The target is the regulatory protein CI of bacteriophage origin: MEILHSVEYAPAEARHMFDGRKAENIRIINVRGDSMSGTIEPGDLLFVDISVKSFDGDGIYAFLYDDTAHVKRLQKMKDKLLVISDNKSYAAWDPIEKDEMNRVFVFGKVIGSMPQTYRKHG

The starting binder is a nanobody, numbered sequentially along its chain: QVQLQESGGGLVQPGGSLRLSCAASGFTFSDYDMSWVRQAPGEGREWVSSILSRGGYTYYADSVKGRFTIARDNVKNTLYLLMDSLKSDDTAVYYCARNSFDTLTLSWGQGTQVTVSS

A model of the two together, with the target as the first chain:
């Protein structure tokens, strides 16, 4: 399980920070797992554009595969969809074939991330 | 507990129209984004449309754009799918789904059959 915390809506005043995307389409989620370490660290906040409901180009997506949630890099290769963990200690997935694409439900595309606020107590 | 009950399916001719309804209970309906998902015989599930809890924004799969309209009534706790210009490829069981972003899960109803045949 890669999700830690409740969803927040992005503020409307931050619209320009989302590269022309509508702020109301952006959700903020936390990541618990480490499968994307090197790119997204456990505890990072992810900004997810939920208007993206299918693969629309190489990038990081929040999606279900057979009803199990994942945050992974998706890449089109010919007629297949590669599912890549940026943490290379994770085993590669077999590519998702064209006839298996219906097993994927895209929640949205991860357009950015940031670490959580650090608090020092001494 | 989440309960979703779809209705309004049936047999229609190509070019016909149907209105699907989904009665929701067991949660605060107005707080959740909602989706329609369909499953044709022998196929996996296909996302059809979503409507956000805020702003009234709607999204559609390319295969249904311009023909289907998603709507919600937060007073009646009901989600709708208005389907026009139906094609045989629209034949499927249609499921109402609640999107839970905090767990990245979908909660499903029982489905309603839509059959489009000449």
């Amino acid at each position: 399980m890669e999700i830690l915390h409740s969803v927040e809506y992005a503020p409307a005043e931050a619209r320009h920070m989302f590269d022309g995307r509508k702020a109301e389409n952006i959700r903020i989620i936390n990541v618990r797992g480490d499968s994307m370490s090197g790119t997204i660290e456990p505890g990072d906040l992810l900004f997810v554009d939920i208007s993206v409901k299918s693969f629309d180009g190489d990038g990081i997506y929040a999606f279900l595969y057979d009803d199990t949630a994942h945050v992974k890099r998706l890449q089109k290769m010919k007629d297949k969809l590669l599912v890549i963990s940026d943490n290379k200690s994770y085993a590669a997935w077999d590519p998702i074939e064209k006839d298996e694409m219906n097993r994927v439900f895209v929640f949205g595309k991860v357009i950015g991330s940031m670490p959580q606020t650090y608090r020092k107590h001494g | 507990q989440v309960q979703l009950q779809e209705s309004g399916g049936g047999l229609v001719q190509p070019g016909g129209s149907l209105r699907l309804s989904c009665a929701a209970s067991g949660f605060t309906f107005s707080d959740y984004d909602m989706s329609w998902v369909r499953q044709a015989p022998g196929e996996g599930r296909e996302w059809v449309s979503s409507i956000l809890s805020r702003g009234g924004y709607t999204y559609y799969a390319d295969s249904v754009k311009g023909r289907f309209t998603i709507a919600r009534d937060n007073v009646k706790n009901t989600l709708y799918l208005l389907m026009d210009s139906l094609k045989s490829d629209d034949t499927a069981v249609y499921y109402c789904a609640r999107n839970s972003f905090d767990t990245l899960t979908l909660s499903w109803g029982q489905g309603t059959q839509v059959t489009v045949s000449s």

All structures and effects on binding described here are computed predictions, not measurements.

The first step changes Asn99 to His and Leu104 to Phe in the binder's CDR3, and the variant is predicted to bind worse. Leu104 rests against target Ile3, Ala69 and Phe107, while Asn99 grazes target Lys53 and Phe107. The variant cannot be placed reliably, perhaps because a new ring crowds this surface. The starting design remains the parent, the best design so far, on which each step builds.

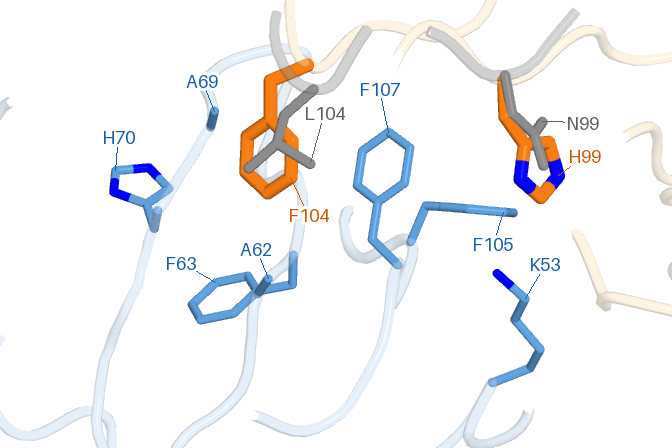
Asn99 to His and Leu104 to Phe, with old side chains gray, new ones orange, and target residues including Lys53, Ala69 and Phe107 blue. Dashes in these pictures mark polar contacts in a single prediction; a bond that most other predictions lack is treated as absent in the text.

Changing Leu106 to Ile in CDR3 also ranks worse than the parent. The leucine sits against a hydrophobic patch of target Leu64, Phe105 and Phe107, whereas the variant's position is uncertain. Isoleucine is the same size but branches nearer the backbone, suggesting that shape matters here.

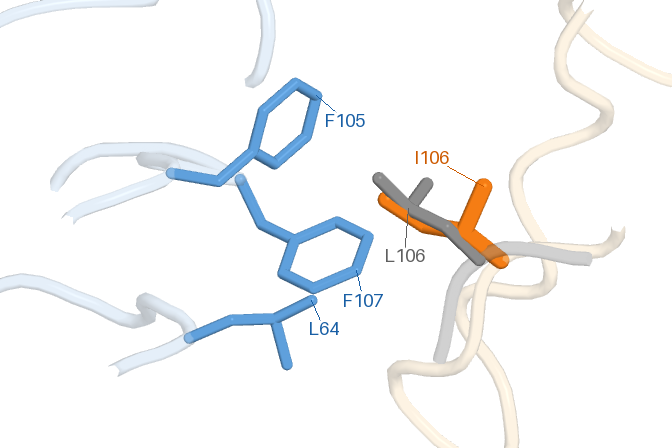
Leu106 to Ile beside target Leu64, Phe105 and Phe107.

With Tyr59 to Phe in CDR2 and Thr105 to Asp in CDR3, predicted binding is weaker. Tyr59 hydrogen bonds to target Asn25 and lies against Ser51, while binder Thr105 brushes target Phe107. No dependable complex emerges. Losing the tyrosine hydroxyl or putting a charge beside a hydrophobic ring could each be responsible.

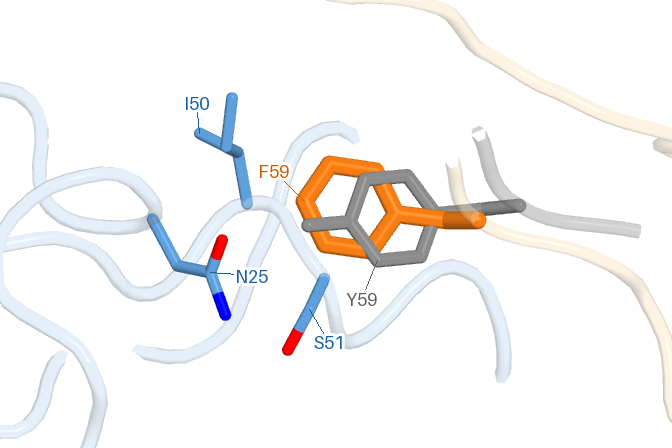
Tyr59 to Phe near target Asn25, Ile50 and Ser51.

Leu106 to Phe makes the design less likely to bind, by the model. The leucine's fit against target Leu64, Phe105 and Phe107 gives way to an uncertain pose. Together with the isoleucine result, this implies that hydrophobicity alone is not enough at this CDR3 position.

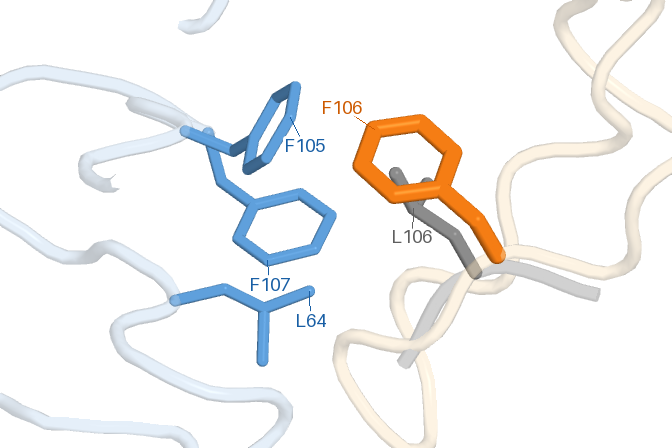
Leu106 to Phe beside target Leu64, Phe105 and Phe107.

The next step pairs Tyr57 to Asn in CDR2 with Thr105 to Gly in CDR3, and ranks far worse. In the parent, Tyr57 leans on target Lys22 and Thr105 only skims target Phe107. The variant has no reliable placement. Glycine may loosen CDR3, although this step cannot separate the substitutions.

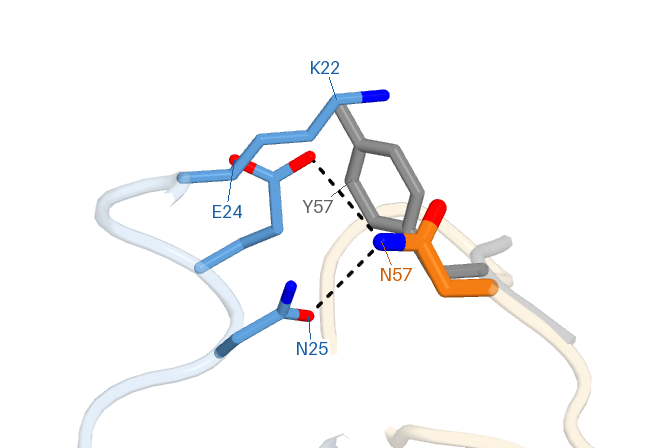
Tyr57 to Asn near target Lys22, Glu24 and Asn25.

Leu52 to Lys and Arg54 to Trp, both in CDR2, give much weaker predicted binding. Leu52 contacts target Ile50 and Arg54 lies against target Tyr9, but the new residues' contacts cannot be established. A charge facing the nonpolar isoleucine is a plausible cost, as is the bulk of tryptophan.

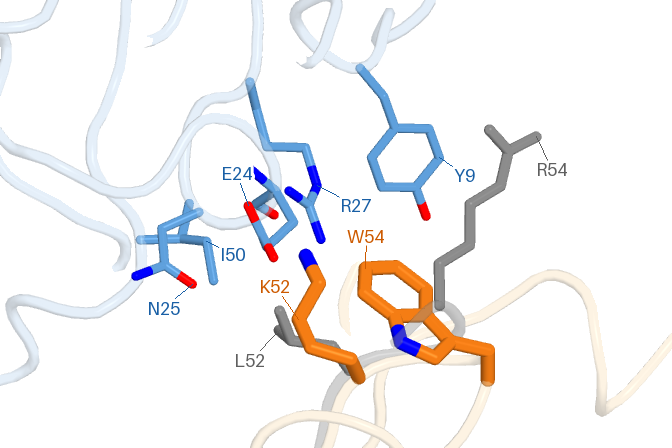
Leu52 to Lys and Arg54 to Trp, overlaid on the parent's pose, with target Tyr9, Glu24, Asn25, Arg27 and Ile50.

Made alone, Tyr57 to Asn ranks about the same as the parent and is not kept. Packing against target Lys22 is exchanged for a hydrogen bond to target Asn25, apparently an even trade. The earlier large loss therefore points to Thr105 to Gly, alone or in combination.

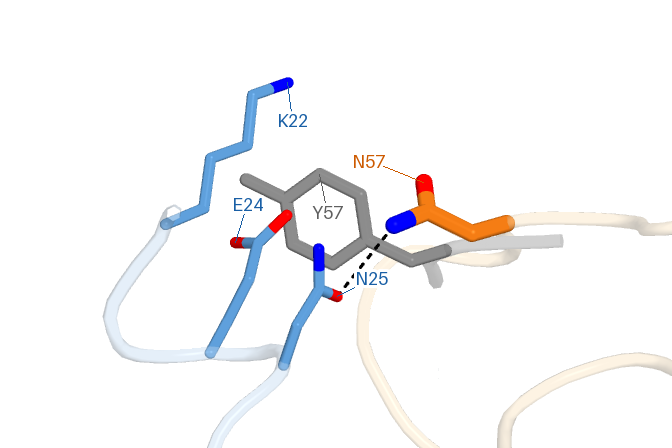
Tyr57 to Asn with target Lys22, Glu24 and Asn25.

A variant carrying Asp102 to Gln and Leu106 to Tyr in CDR3 is predicted to bind worse. Asp102 has only glancing contact with target Ile3, His5 and Val7, whereas Leu106 engages the hydrophobic patch. The new pose is uncertain. A larger, more polar tyrosine may suit that patch poorly, but its effect is not isolated.

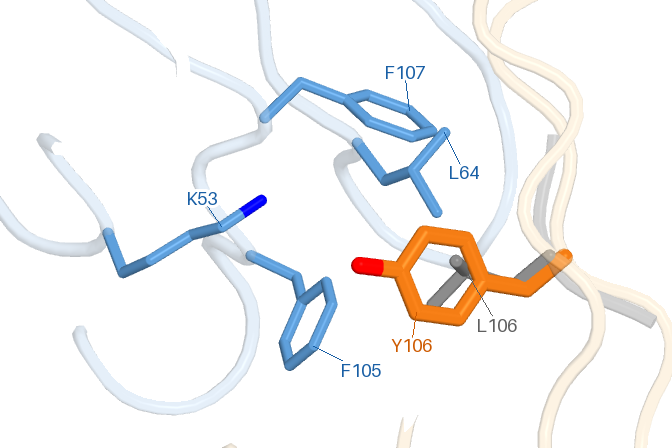
Leu106 to Tyr near target Lys53, Leu64, Phe105 and Phe107.

Combining Phe101 to Ile with Thr105 to Ser in CDR3 ranks better, and this design becomes the parent. Phe101 reaches target Val7, Arg27, Ile50 and Phe107, and isoleucine keeps only Arg27 and Phe107. Serine, like threonine, just brushes target Phe107. Smaller side chains may let the loop settle more comfortably, though the contacts do not explain the gain and neither substitution can be credited alone.

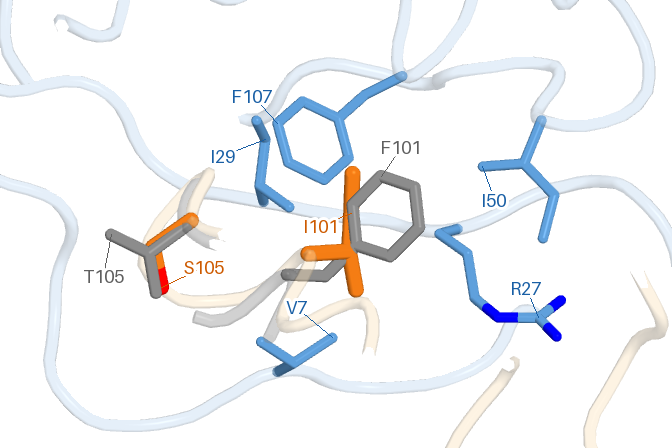
Phe101 to Ile and Thr105 to Ser with target Val7, Arg27, Ile29, Ile50 and Phe107.

Arg54 to His in CDR2 strengthens predicted binding and is carried forward. In the current parent, the arginine scarcely reaches target Glu24. Histidine packs against that residue and hydrogen bonds to its backbone, as well as to target Asn25 and Arg27. A compact ring that both donates and accepts hydrogen bonds seems well suited to this polar site. Binder Asn99 also gains packing against target Phe105.

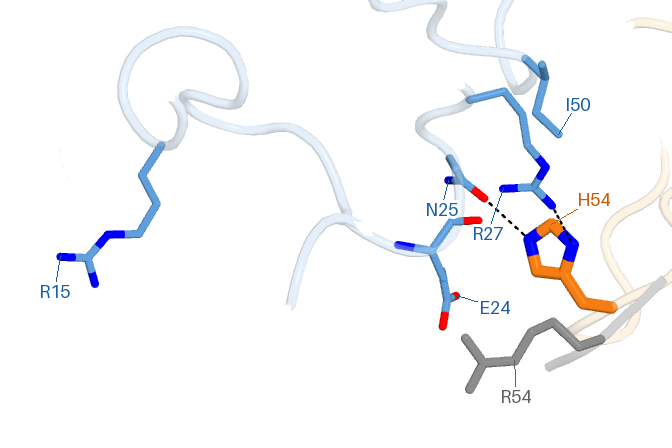
Arg54 to His among target residues including Glu24, Asn25 and Arg27.

At the same position, His54 to Leu ranks worse. Leucine still rests on target Glu24, but its side chain cannot form histidine's hydrogen bonds, the likely reason for the loss. Although binder Tyr57 gains contact with target Lys22, binder Ser35 leaves target Phe105, and framework Glu46 and Trp47 lose hydrogen bonds to target Asn102.

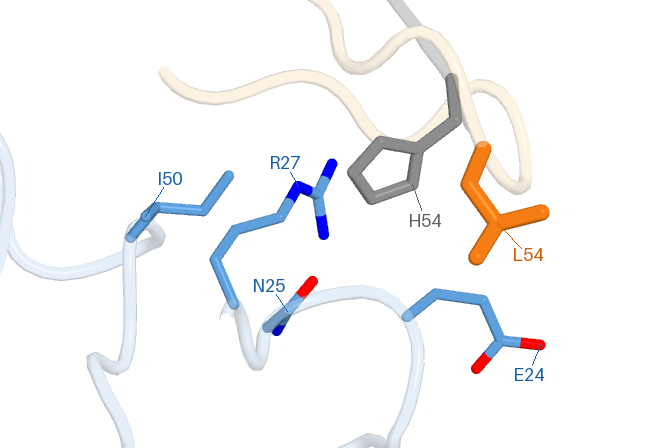
His54 to Leu near target Glu24, Asn25, Arg27 and Ile50.

With Ile101 to Val and Ser105 to Phe in CDR3, the design is predicted to bind far worse. The parent's Ile101 lies against target Ile50 and Phe107, and its Ser105 grazes target Leu64 and Phe107. The variant cannot be positioned with confidence. Valine may underfill its site, or phenylalanine may lack room.

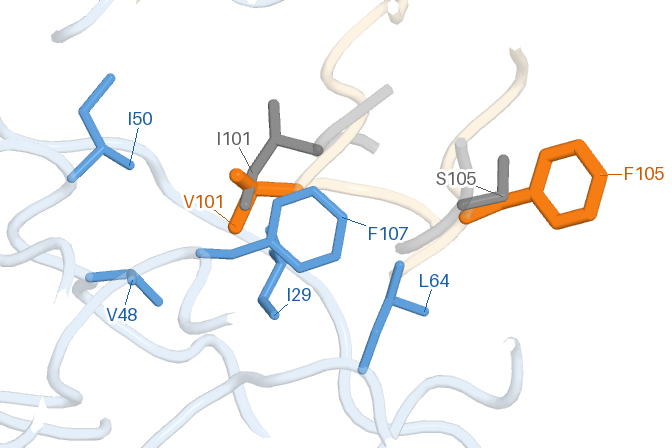
Ile101 to Val and Ser105 to Phe with target Ile29, Val48, Ile50, Leu64 and Phe107.

Ser50 to Gln and His54 to Gln in CDR2 together rank far worse. Binder position 50 remains marginal, brushing target Ile50 and Lys53 in place of Lys53 and Phe105, while Gln54 holds none of histidine's contacts. The binder shifts, gaining interactions that include a salt bridge from its Asp33 to target Arg27, but its Ser35 and Glu46 disengage from target Phe105 and Asn102. The new contacts apparently fail to compensate.

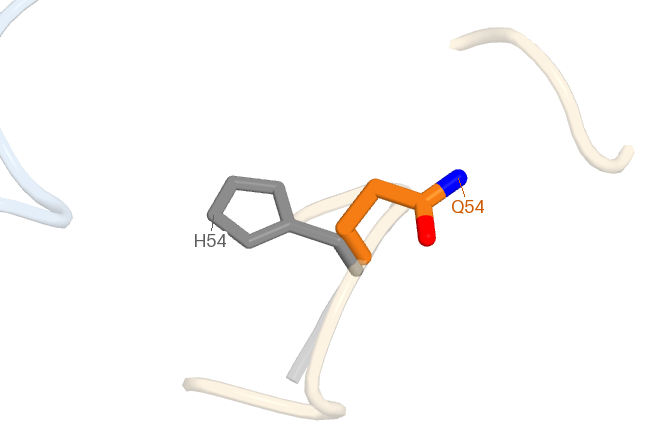
His54 to Gln, with the parent overlaid on the variant's pose and no target residue near enough to draw.

After Leu52 to Arg and His54 to Tyr in CDR2, predicted binding is much weaker. No trustworthy pose is found, so the cause is uncertain. Arginine puts a charge where leucine meets target Ile50, and tyrosine may be too long to reproduce histidine's bonds to target Glu24, Asn25 and Arg27.

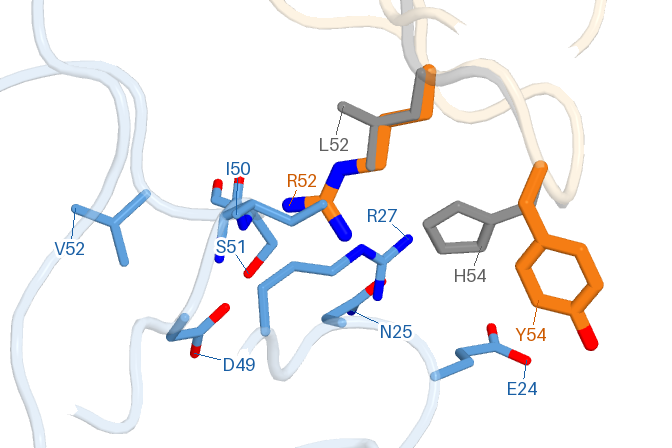
Leu52 to Arg and His54 to Tyr, overlaid on the parent's pose, with target residues including Glu24, Asn25, Arg27 and Ile50.

Asn99 to Glu in CDR3 makes the design more likely to bind, by the model, and is retained. Glutamate preserves the packing against target Phe105 and adds a salt bridge to target Lys53. This charge pairing at the edge of the hydrophobic patch probably contributes to the gain.

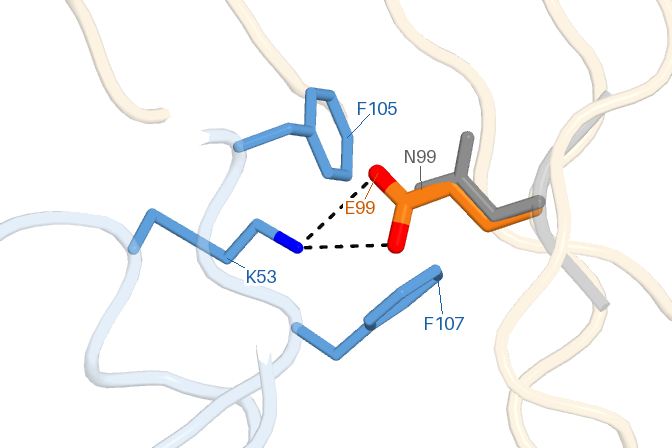
Asn99 to Glu beside target Lys53, Phe105 and Phe107.

Gly55 to Asn in CDR2 with Ser100 to Leu in CDR3 ranks better, giving a new parent. Asn55 lightly touches target Asn25, where glycine has no stable contact, and Leu100 skims target Phe107 much as serine does. Binder His54 gains packing on target Asn25, and binder Tyr59 a hydrogen bond to the backbone of target Ser51, while binder Tyr57 loses interactions with target Lys22 and Glu24. The benefit may be indirect and cannot be assigned to either substitution.

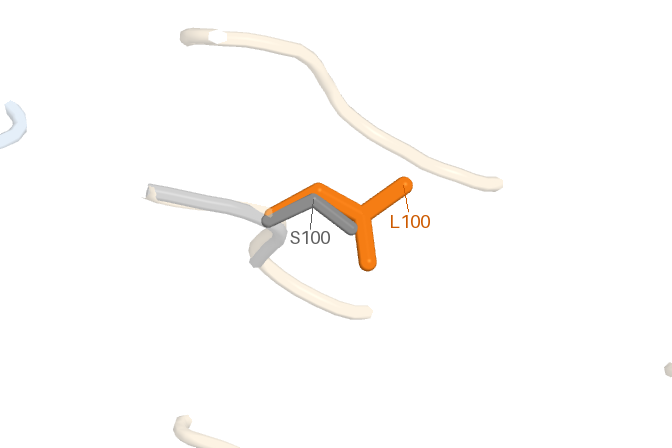
Ser100 to Leu, with no target residue near enough to draw.

Glu99 to Val leaves predicted binding about unchanged, so the parent keeps glutamate. Valine gives up the salt bridge to target Lys53 but packs against target Phe107 as well as Phe105, while binder Leu106 loses its contact with Phe107. Hydrophobic contact seems able to stand in for charge pairing here.

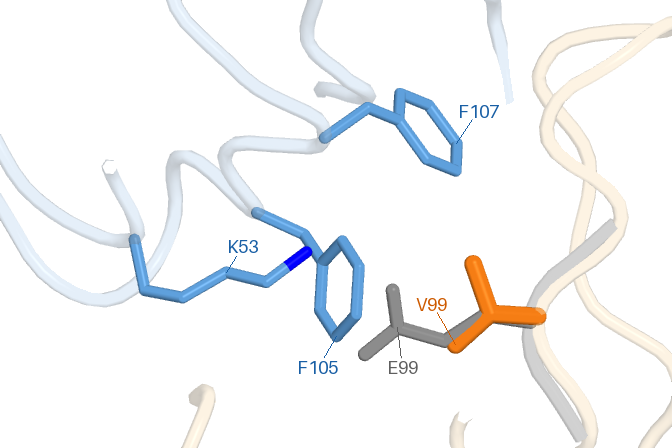
Glu99 to Val beside target Lys53, Phe105 and Phe107.

Leu104 to His in CDR3 is predicted to bind worse. Leucine lies against target Ile29, Ala62, Ala69 and Phe107. Histidine keeps all but Ile29 and adds packing on target His70 and a hydrogen bond to its backbone, while binder Ile101 loses target Phe107. The new bond apparently does not repay placing a polar ring in a nonpolar site.

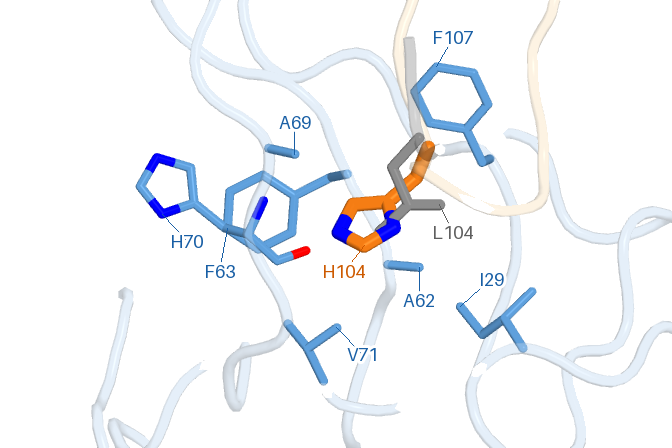
Leu104 to His among target residues including Ile29, Ala62, Ala69, His70 and Phe107.

The best design carries Arg54 to His, Gly55 to Asn, Asn99 to Glu, Ser100 to Leu, Phe101 to Ile and Thr105 to Ser. It ranks far better than the start, and its interface is predicted with confidence.

Its sequence is: QVQLQESGGGLVQPGGSLRLSCAASGFTFSDYDMSWVRQAPGEGREWVSSILSHNGYTYYADSVKGRFTIARDNVKNTLYLLMDSLKSDDTAVYYCARELIDTLSLSWGQGTQVTVSS

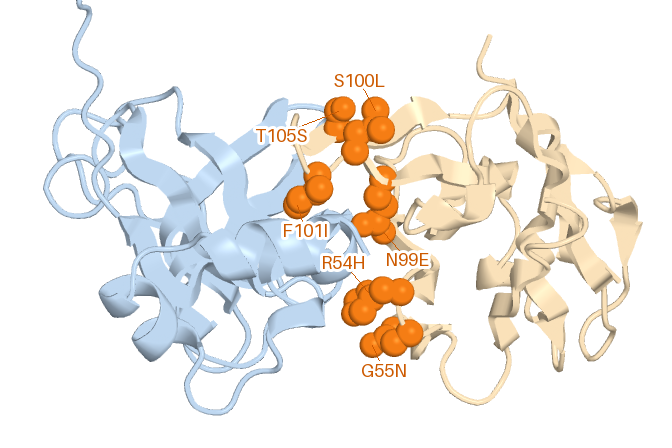
The whole final complex, with the target pale blue, the binder pale orange and side chains that differ from the start as orange spheres.

The predictions favor a binder that covers the hydrophobic surface around target Phe105 and Phe107 with aliphatic CDR3 side chains: Ile101, Leu104 and Leu106. Binder Ser35, Val37 and Trp47 also cover target Phe105, and the framework adds a backbone hydrogen bond from Trp47 to target Asn102 and a salt bridge from Arg45 to target Asp67. At the polar edge, the predictions favor His54 for hydrogen bonding to target Glu24, Asn25 and Arg27, with binder Tyr59 bonding to target Ser51. Binder position 99 accepts either glutamate, which pairs with target Lys53, or valine, which extends the packing.

The model disfavors isoleucine or an aromatic ring at binder position 106, histidine at 104 and leucine at 54. On the less direct evidence of paired substitutions, it also favors keeping serine at binder position 105 and avoiding a positive charge at 52 or a large ring at 54.